# A nanobody against the helical face of a STAS/SEC14 domain protein

The surface we are looking at belongs to a STAS/SEC14 domain-containing protein from Thalassomonas. It is built from helices, with hydrophobic side chains exposed among charged ones, and the starting nanobody covered it with all three CDR loops.

Here is the target: MPYFCTWEAKGVYLRFSGVVTLAEVTESDDAMYEDPRFADIDYFIWDASKVTSLSLSDTQVDITAVRDMRVSLKKDRLKCAFIATEQRLIKQLEQYLEKTKALKICWQMALFQDIDRARQWLSE

And here is the starting binder: QVQLQESGGGLEQPGGSLRLSCATSGVTGYGYATGWYRQAPGKQRELVATFRLFKPIKYADFVEGRFTISRDNAKNTVYLQMNGLRPEDTAVYYCHAGYLDLDRPKLNQYWGQGTQVTVSS

Predicted starting complex, target first:
């Protein structure tokens, strides 16, 4: 399994490790979005702190942002915490976040380098 | 089933104007890019002007402010207003459109058949 998904009382914790493909990101997102419990969560943690390679083209980042915008039309509140330590991935996530702002996605989204800071932000 | 139909090409004198139109039909994806490319005999196809998702309109350097891209979303039509035409603008002009397939995440690209623009002295 290239990722682990854990449902928490009010959120989802999703962790990737090693080499990750766009297909795995898409599949894991769809599995969460299609689960009936998704409507009731307050937050989502996307933990890529142990990812060594996930390289998306500009078009693939754009597709991901538009797909998330489509979901946000039916899920109006969500705090999304992204965790990454690899610098190229951090840069891609920053680009993704800029595009979600341009699409005016109503979710609160933030990038962190460790889970403790992410969890502190989610509790605010 | 995506179809792009160009019109508005023809013969013009240097300094003249033409307006190209491209009507799009059969689209089911999310709009990503729509614009114009051109190809002169013996040359590679090159960008002229395009709308882009998340980015400003892009014009090729050779346009030098002479051409303007616009669109009418109600008619699914994109236009290229070409002013100050020069002999070097002689080419076949192609409409290009890109659409995101959000379910099979990929970009699908489409081309029109082209419309000839000829600028003669």
């Amino acid at each position: 399994m290239p990722y682990f998904c854990t449902w928490e009382a009010k959120g989802v914790y999703l962790r990737f490790s090693g080499v990750v493909t766009l297909a795995e990101v898409t599949e894991s997102d769809d599995a969460m979005y299609e689960d009936p419990r998704f409507a009731d969560i307050d937050y989502f943690i996307w933990d890529a702190s142990k990812v060594t390679s996930l390289s998306l083209s500009d078009t693939q980042v754009d597709i991901t942002a538009v797909r998330d915008m489509r979901v946000s039309l039916k899920k109006d509140r969500l705090k999304c915490a992204f965790i990454a330590t690899e610098q190229r991935l951090i840069k891609q996530l920053e680009q993704y976040l800029e595009k979600t702002k341009a699409l005016k996605i109503c979710w609160q989204m933030a990038l962190f380098q460790d889970i403790d800071r992410a969890r502190q932000w989610l509790s605010e | 089933q995506v179809q792009l139909q160009e019109s508005g090409g023809g013969l013009e004198q240097p300094g003249g104007s033409l307006r190209l139109s491209c009507a799009t039909s059969g689209v089911t994806g999310y709009g990503y890019a729509t614009g114009w490319y051109r190809q002169a005999p013996g040359k590679q196809r090159e960008l002229v002007a395009t709308f882009r998702l998340f980015k400003p309109i892009k014009y090729a350097d050779f346009v030098e402010g002479r051409f303007t891209i616009s669109r009418d979303n109600a008619k699914n039509t994109v236009y290229l207003q070409m002013n100050g035409l020069r002999p070097e603008d002689t080419a076949v002009y192609y409409c290009h459109a890109g659409y995101l397939d959000l379910d099979r995440p990929k970009l699908n690209q489409y081309w029109g058949q082209g419309t000839q623009v000829t600028v003669s002295s």

Numbering runs sequentially along each chain, without an antibody scheme. Every structure you will meet, and every gain, loss or lack of change, was estimated by computation rather than measured.

Each candidate was built on the best design so far and compared with it. Substitutions always refer to the binder. Take care with two pairs of numbers: Leu102 and Asp103 are the binder's, while Ala102 and Leu103 are the target's.

## CDR2 and its neighbouring loops

We begin with Tyr30Glu and Phe54Asn. Tyr30, in CDR1, lay against the target's Val66 and Met69, while Phe54, in CDR2, rested on its Asp62, Lys99, Ala102 and Leu103. This candidate ranked far lower than the start, and no reliable pose emerged. Exchanging two rings for polar groups probably left hydrophobic surface uncovered.

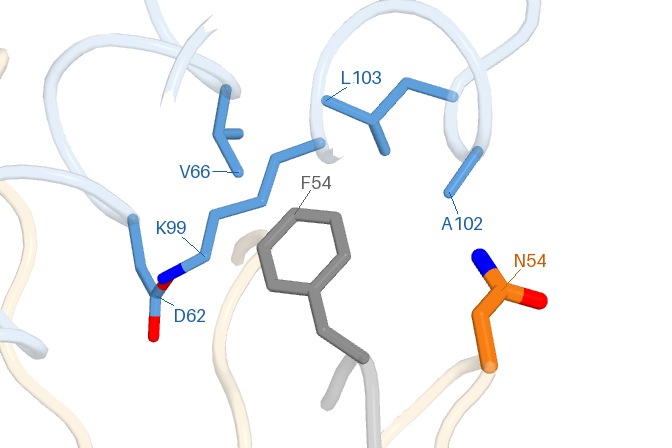
Phe54Asn laid onto the earlier pose near target Asp62, Lys99, Ala102 and Leu103, with the old side chain gray, the new one orange and target residues blue. Here and below, any dashes link polar atoms that lie close in one sampled model; some don't hold up in repeat predictions, and the text doesn't count them.

Next came Tyr32Glu, Phe54Leu and Leu102Gln. Tyr32, in CDR1, both packed against and hydrogen-bonded to the target's Thr59 and Asp62. Leu102, in CDR3, touched target Val66, Arg67 and Arg70, with a backbone hydrogen bond to Arg67. The result was expected to be a much weaker binder, and its placement was uncertain. Glutamate may have been repelled by Asp62, though all three changes could have contributed.

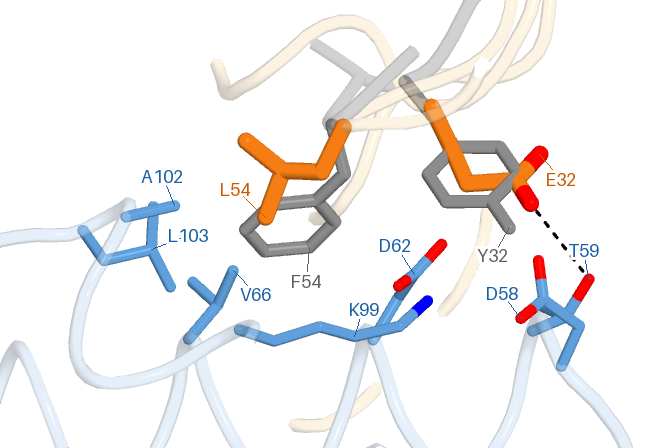
Phe54Leu and Tyr32Glu near target Thr59, Asp62, Lys99, Ala102 and Leu103.

Another candidate combined Phe54Gln, Leu102Gln and Asp103Tyr, replacing those same two hydrophobic residues and a CDR3 aspartate that formed a salt bridge with target Arg70. The set was predicted to destabilize the complex severely. There was no trustworthy pose to inspect, but glutamines are less suited to nonpolar packing, and tyrosine cannot supply the negative charge.

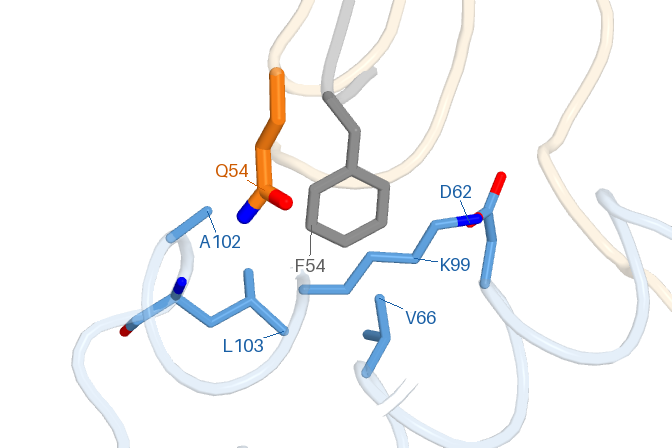
Phe54Gln laid onto the earlier pose beside target Asp62, Lys99, Ala102 and Leu103.

Now consider Phe54Met, Leu102Phe and Leu107Phe, all exchanges of one hydrophobic residue for another. Besides the patches around target Ala102 and Val66, this involved target Thr59, which Leu107 touched from CDR3. The candidate ranked far lower and could not be placed with confidence. My inference is that shape mattered as well as hydrophobicity.

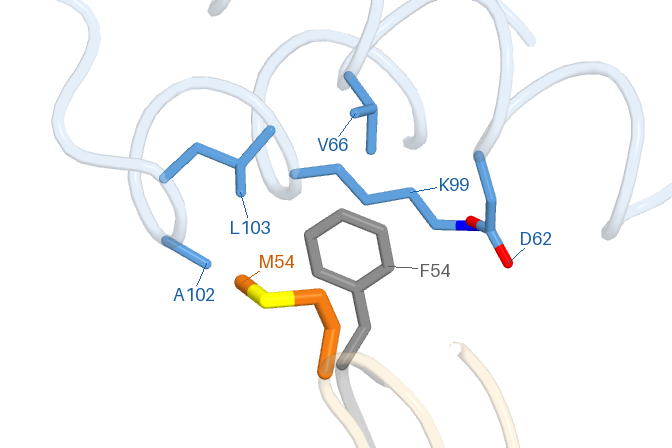
Phe54Met laid onto the earlier pose beside target Asp62, Lys99, Ala102 and Leu103.

## CDR1 and CDR3 along the central helix

Tyr32Gly, Leu53Met and Leu102Phe followed. Tyr32 held the target's Thr59 and Asp62, Leu53 in CDR2 merely grazed its Val66, and Leu102 lay across its Val66, Arg67 and Arg70. A much weaker binder was predicted, with no settled orientation. Glycine removed a side chain that both packed and hydrogen-bonded, which is one plausible cause.

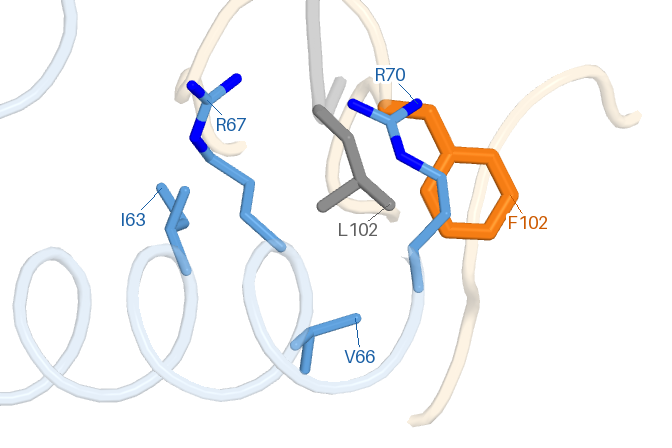
Leu102Phe laid onto the earlier pose among target Ile63, Val66, Arg67 and Arg70.

Tyr32Asn with Leu107Gly changed two residues that shared the target's Thr59. The pair was predicted to destabilize the complex greatly, and the binding geometry was unresolved. Asparagine can hydrogen-bond but lacks tyrosine's reach and flat surface, so with glycine at 107, Thr59 may have lost much of its cover.

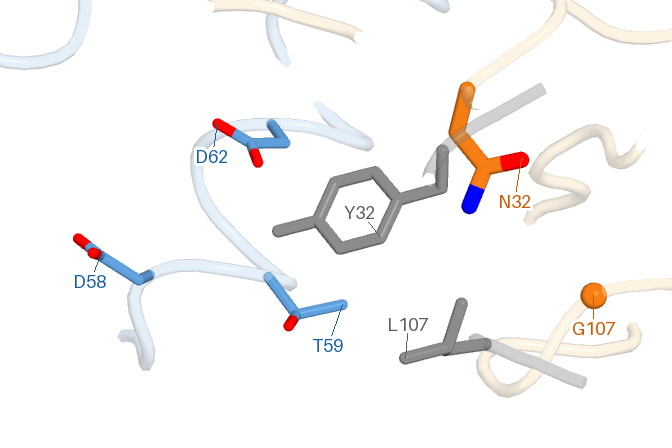
Tyr32Asn and Leu107Gly near target Asp58, Thr59 and Asp62.

Then came Ala33Ser, Thr34Asp and Pro105Val. Neither CDR1 residue had a persistent target contact, while Pro105, in CDR3, touched target Thr26. This candidate ranked higher and became the best design so far, with all three substitutions carried forward.

Val105 kept Thr26 and also reached the target's Leu22 and Arg67. The binder's Arg52 gained a salt bridge to target Asp58, while Ser33 and Asp34 made no steady contact. A branched side chain plausibly suited the leucine and the nonpolar stem of the arginine, but we cannot credit valine alone.

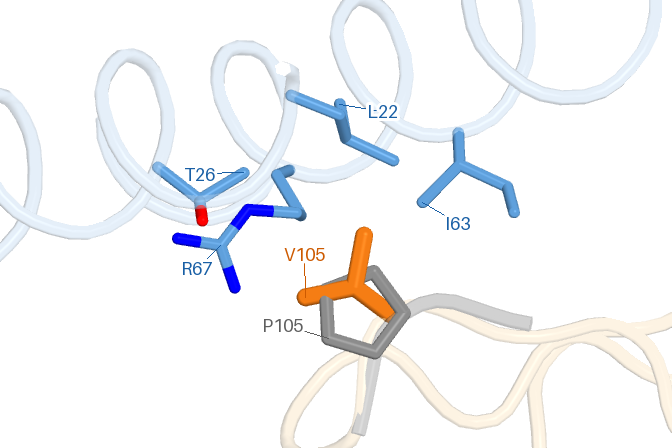
Pro105Val among target Leu22, Thr26, Ile63 and Arg67.

On that design, we turn to Tyr32Trp, Leu53Met and Leu107Ile. Tyr32 bonded to the target's Thr59 and Asp62, Leu53 brushed its Asp62 and Val66, and Leu107 rested on its Thr59. The candidate was expected to be a far weaker binder.

Trp32 retained packing on Thr59 and a hydrogen bond to Asp62, but lost the bond to Thr59 and the packing on Asp62. Met53 met Val66, and Ile107 touched target Ile63 as well as Thr59. Elsewhere, the binder's Leu100 lost Ile63 and its Val105 lost target Arg67. The new shapes may have gained local contact by displacing CDR3.

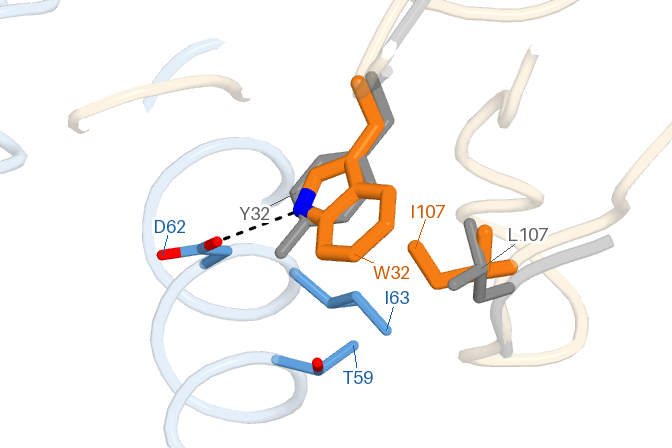
Tyr32Trp and Leu107Ile against target Thr59, Asp62 and Ile63.

## The hydrophobic contacts across the loops

Phe54Glu, Leu100Met and Leu102Arg altered the ring on the target's Ala102 and Leu103, the CDR3 leucine on its Ile63 and Val66, and the leucine beside its Arg67 and Arg70. This combination ranked far lower, without a dependable model of the complex. Both new charges faced like charges, glutamate near target Asp62 and arginine near two arginines, so repulsion may have compounded lost packing.

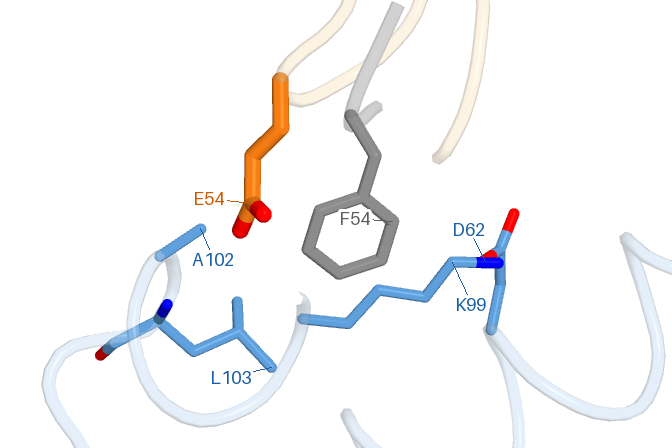
Phe54Glu laid onto the earlier pose beside target Asp62, Lys99, Ala102 and Leu103.

Tyr32Asn, Phe54Lys and Leu102Phe changed one residue in each loop, at the contacts with target Thr59, Ala102 and Val66, respectively. Together they were predicted to destabilize the complex sharply, and no pose was convincing. Lysine might pair with target Asp62, but it would also approach target Lys99 and give up the ring's broad surface.

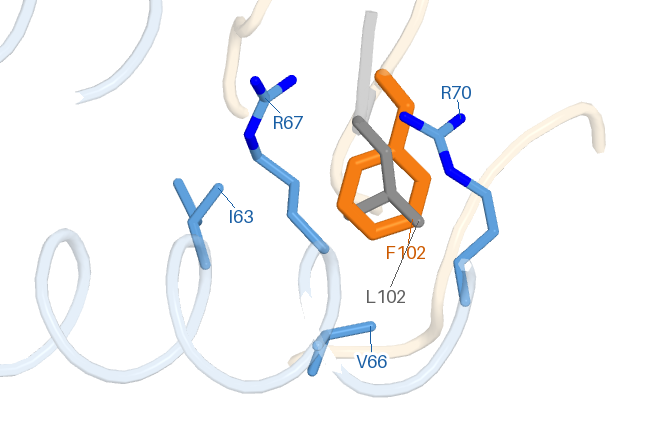
Leu102Phe laid onto the earlier pose near target Ile63, Val66, Arg67 and Arg70.

Tyr32Leu and Phe54Met replaced the two rings that shared target Asp62 with aliphatic side chains. Here the expectation was a much weaker binder, whose position remained unclear. Flat packing surfaces, the tyrosine hydroxyl, or both were probably missed.

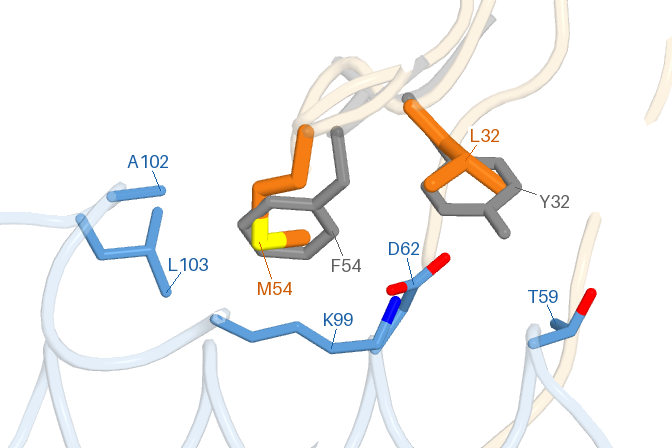
Phe54Met and Tyr32Leu near target Thr59, Asp62, Lys99, Ala102 and Leu103.

Leu53Phe and Val105Leu enlarged one residue that skimmed the target's Asp62 and Val66 and another that sat on its Leu22, Thr26 and Arg67. The candidate ranked lower.

Phe53 packed against target Val66 and Leu103, Leu105 kept valine's partners, and the binder's Leu102 gained target Ile63. But three other binder residues lost contacts: Leu100 with Val66, Asp103 with Arg70, and Leu107 with Thr59. The extra bulk may have shifted the loops.

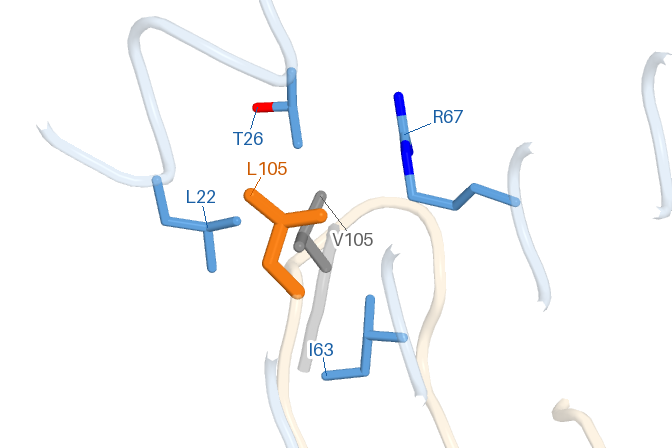
Val105Leu among target Leu22, Thr26, Ile63 and Arg67.

## The edges of the interface and the CDR1 tyrosines

Asp34His and Gln109Asp changed a CDR1 and a CDR3 position, neither in steady touch with the target. This pair was predicted to stabilize the complex, and both were kept in the new best design so far. Neither new residue made a lasting target contact, so the contacts do not explain the gain. An effect on loop conformation is possible.

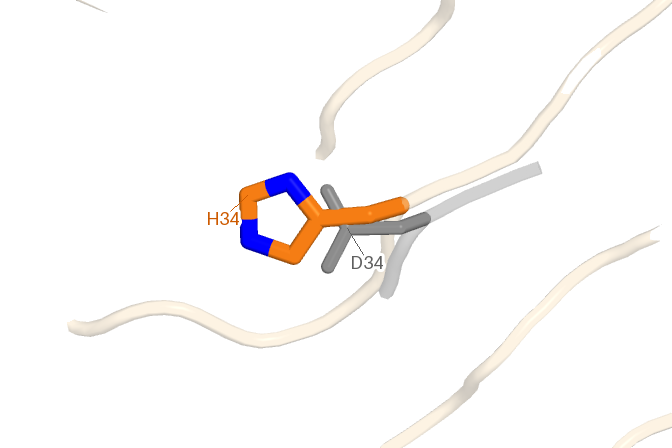
Asp34His, with no target residue close enough to be drawn.

Tyr32Phe, Arg52Met and Leu53Tyr came next. Tyr32 hydrogen-bonded to the target's Thr59 and Asp62, Arg52 by now formed salt bridges with its Asp58 and Asp62, and Leu53 lightly touched its Asp62 and Val66. The candidate ranked far lower and yielded no credible pose. Removing both a hydroxyl and a positive charge probably deprived this acidic patch of partners, although Tyr53 may also have contributed.

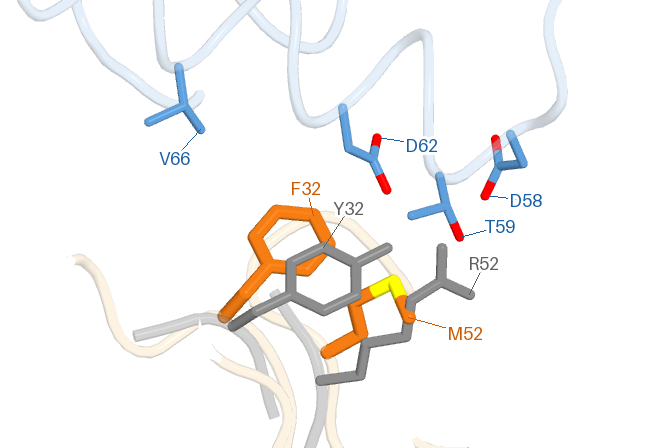
Tyr32Phe and Arg52Met near target Asp58, Thr59, Asp62 and Val66.

Tyr30His and Lys106Arg replaced the ring on the target's Val66 and Met69 and a CDR3 lysine that just reached its Ile63. This was expected to be a weaker binder.

His30 kept Val66 but lost Met69, and Arg106 remained marginal. The binder's Tyr32 also lost its packing on Thr59, and its Asp103 lost the salt bridge to Arg70. The smaller, more polar ring may have covered its patch less well, but the two substitutions were not separated.

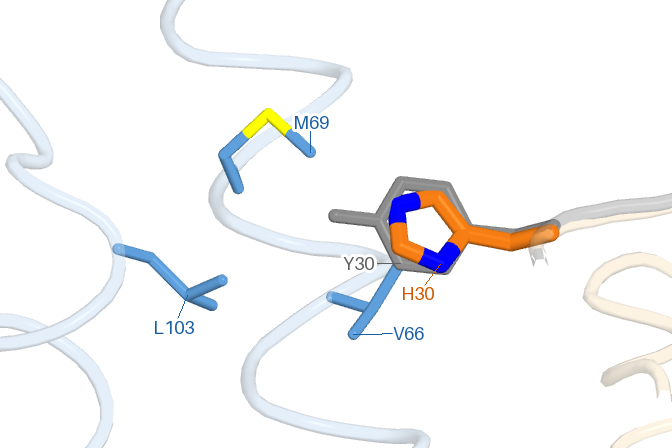
Tyr30His near target Val66, Met69 and Leu103.

## What this surface asks of a binder

The best design overall carried Ala33Ser, Thr34His, Pro105Val and Gln109Asp. It ranked far higher than the start, with a confidently predicted interface.

Its sequence was: QVQLQESGGGLEQPGGSLRLSCATSGVTGYGYSHGWYRQAPGKQRELVATFRLFKPIKYADFVEGRFTISRDNAKNTVYLQMNGLRPEDTAVYYCHAGYLDLDRVKLNDYWGQGTQVTVSS

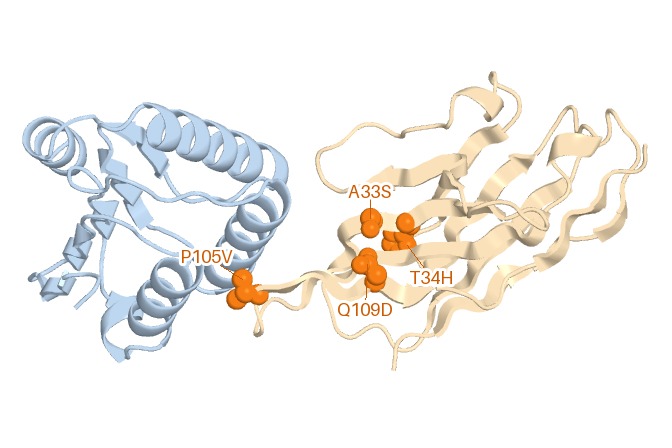
The whole final complex, with the target pale blue, the binder pale orange and side chains that differ from the start as orange spheres.

Since substitutions always came in groups, the lessons for individual positions are inferences. The predictions favored keeping three aromatic residues: Tyr30 over the target's Val66 and Met69, Tyr32 with its hydroxyl available to Thr59 and Asp62, and Phe54 against Asp62, Lys99, Ala102 and Leu103.

In CDR3, they favored medium-sized aliphatic side chains. Leu100 covered the target's Ile63 and Val66, Leu102 its Val66, Arg67 and Arg70, and Leu107 its Thr59, while Val105 reached its Leu22, Thr26, Ile63 and Arg67. Complementary charges framed this packing, with the binder's Arg52 facing Asp58 and Asp62, Lys55 facing Asp58, and Asp103 facing Arg70.

What the predictions disfavored were combinations that replaced those rings, put polar groups on the hydrophobic contacts, or added bulk at 53 and 105. They favored leaving the aromatic core intact, with a compact hydrophobic residue at 105 and any further exploration at positions just outside the contact surface.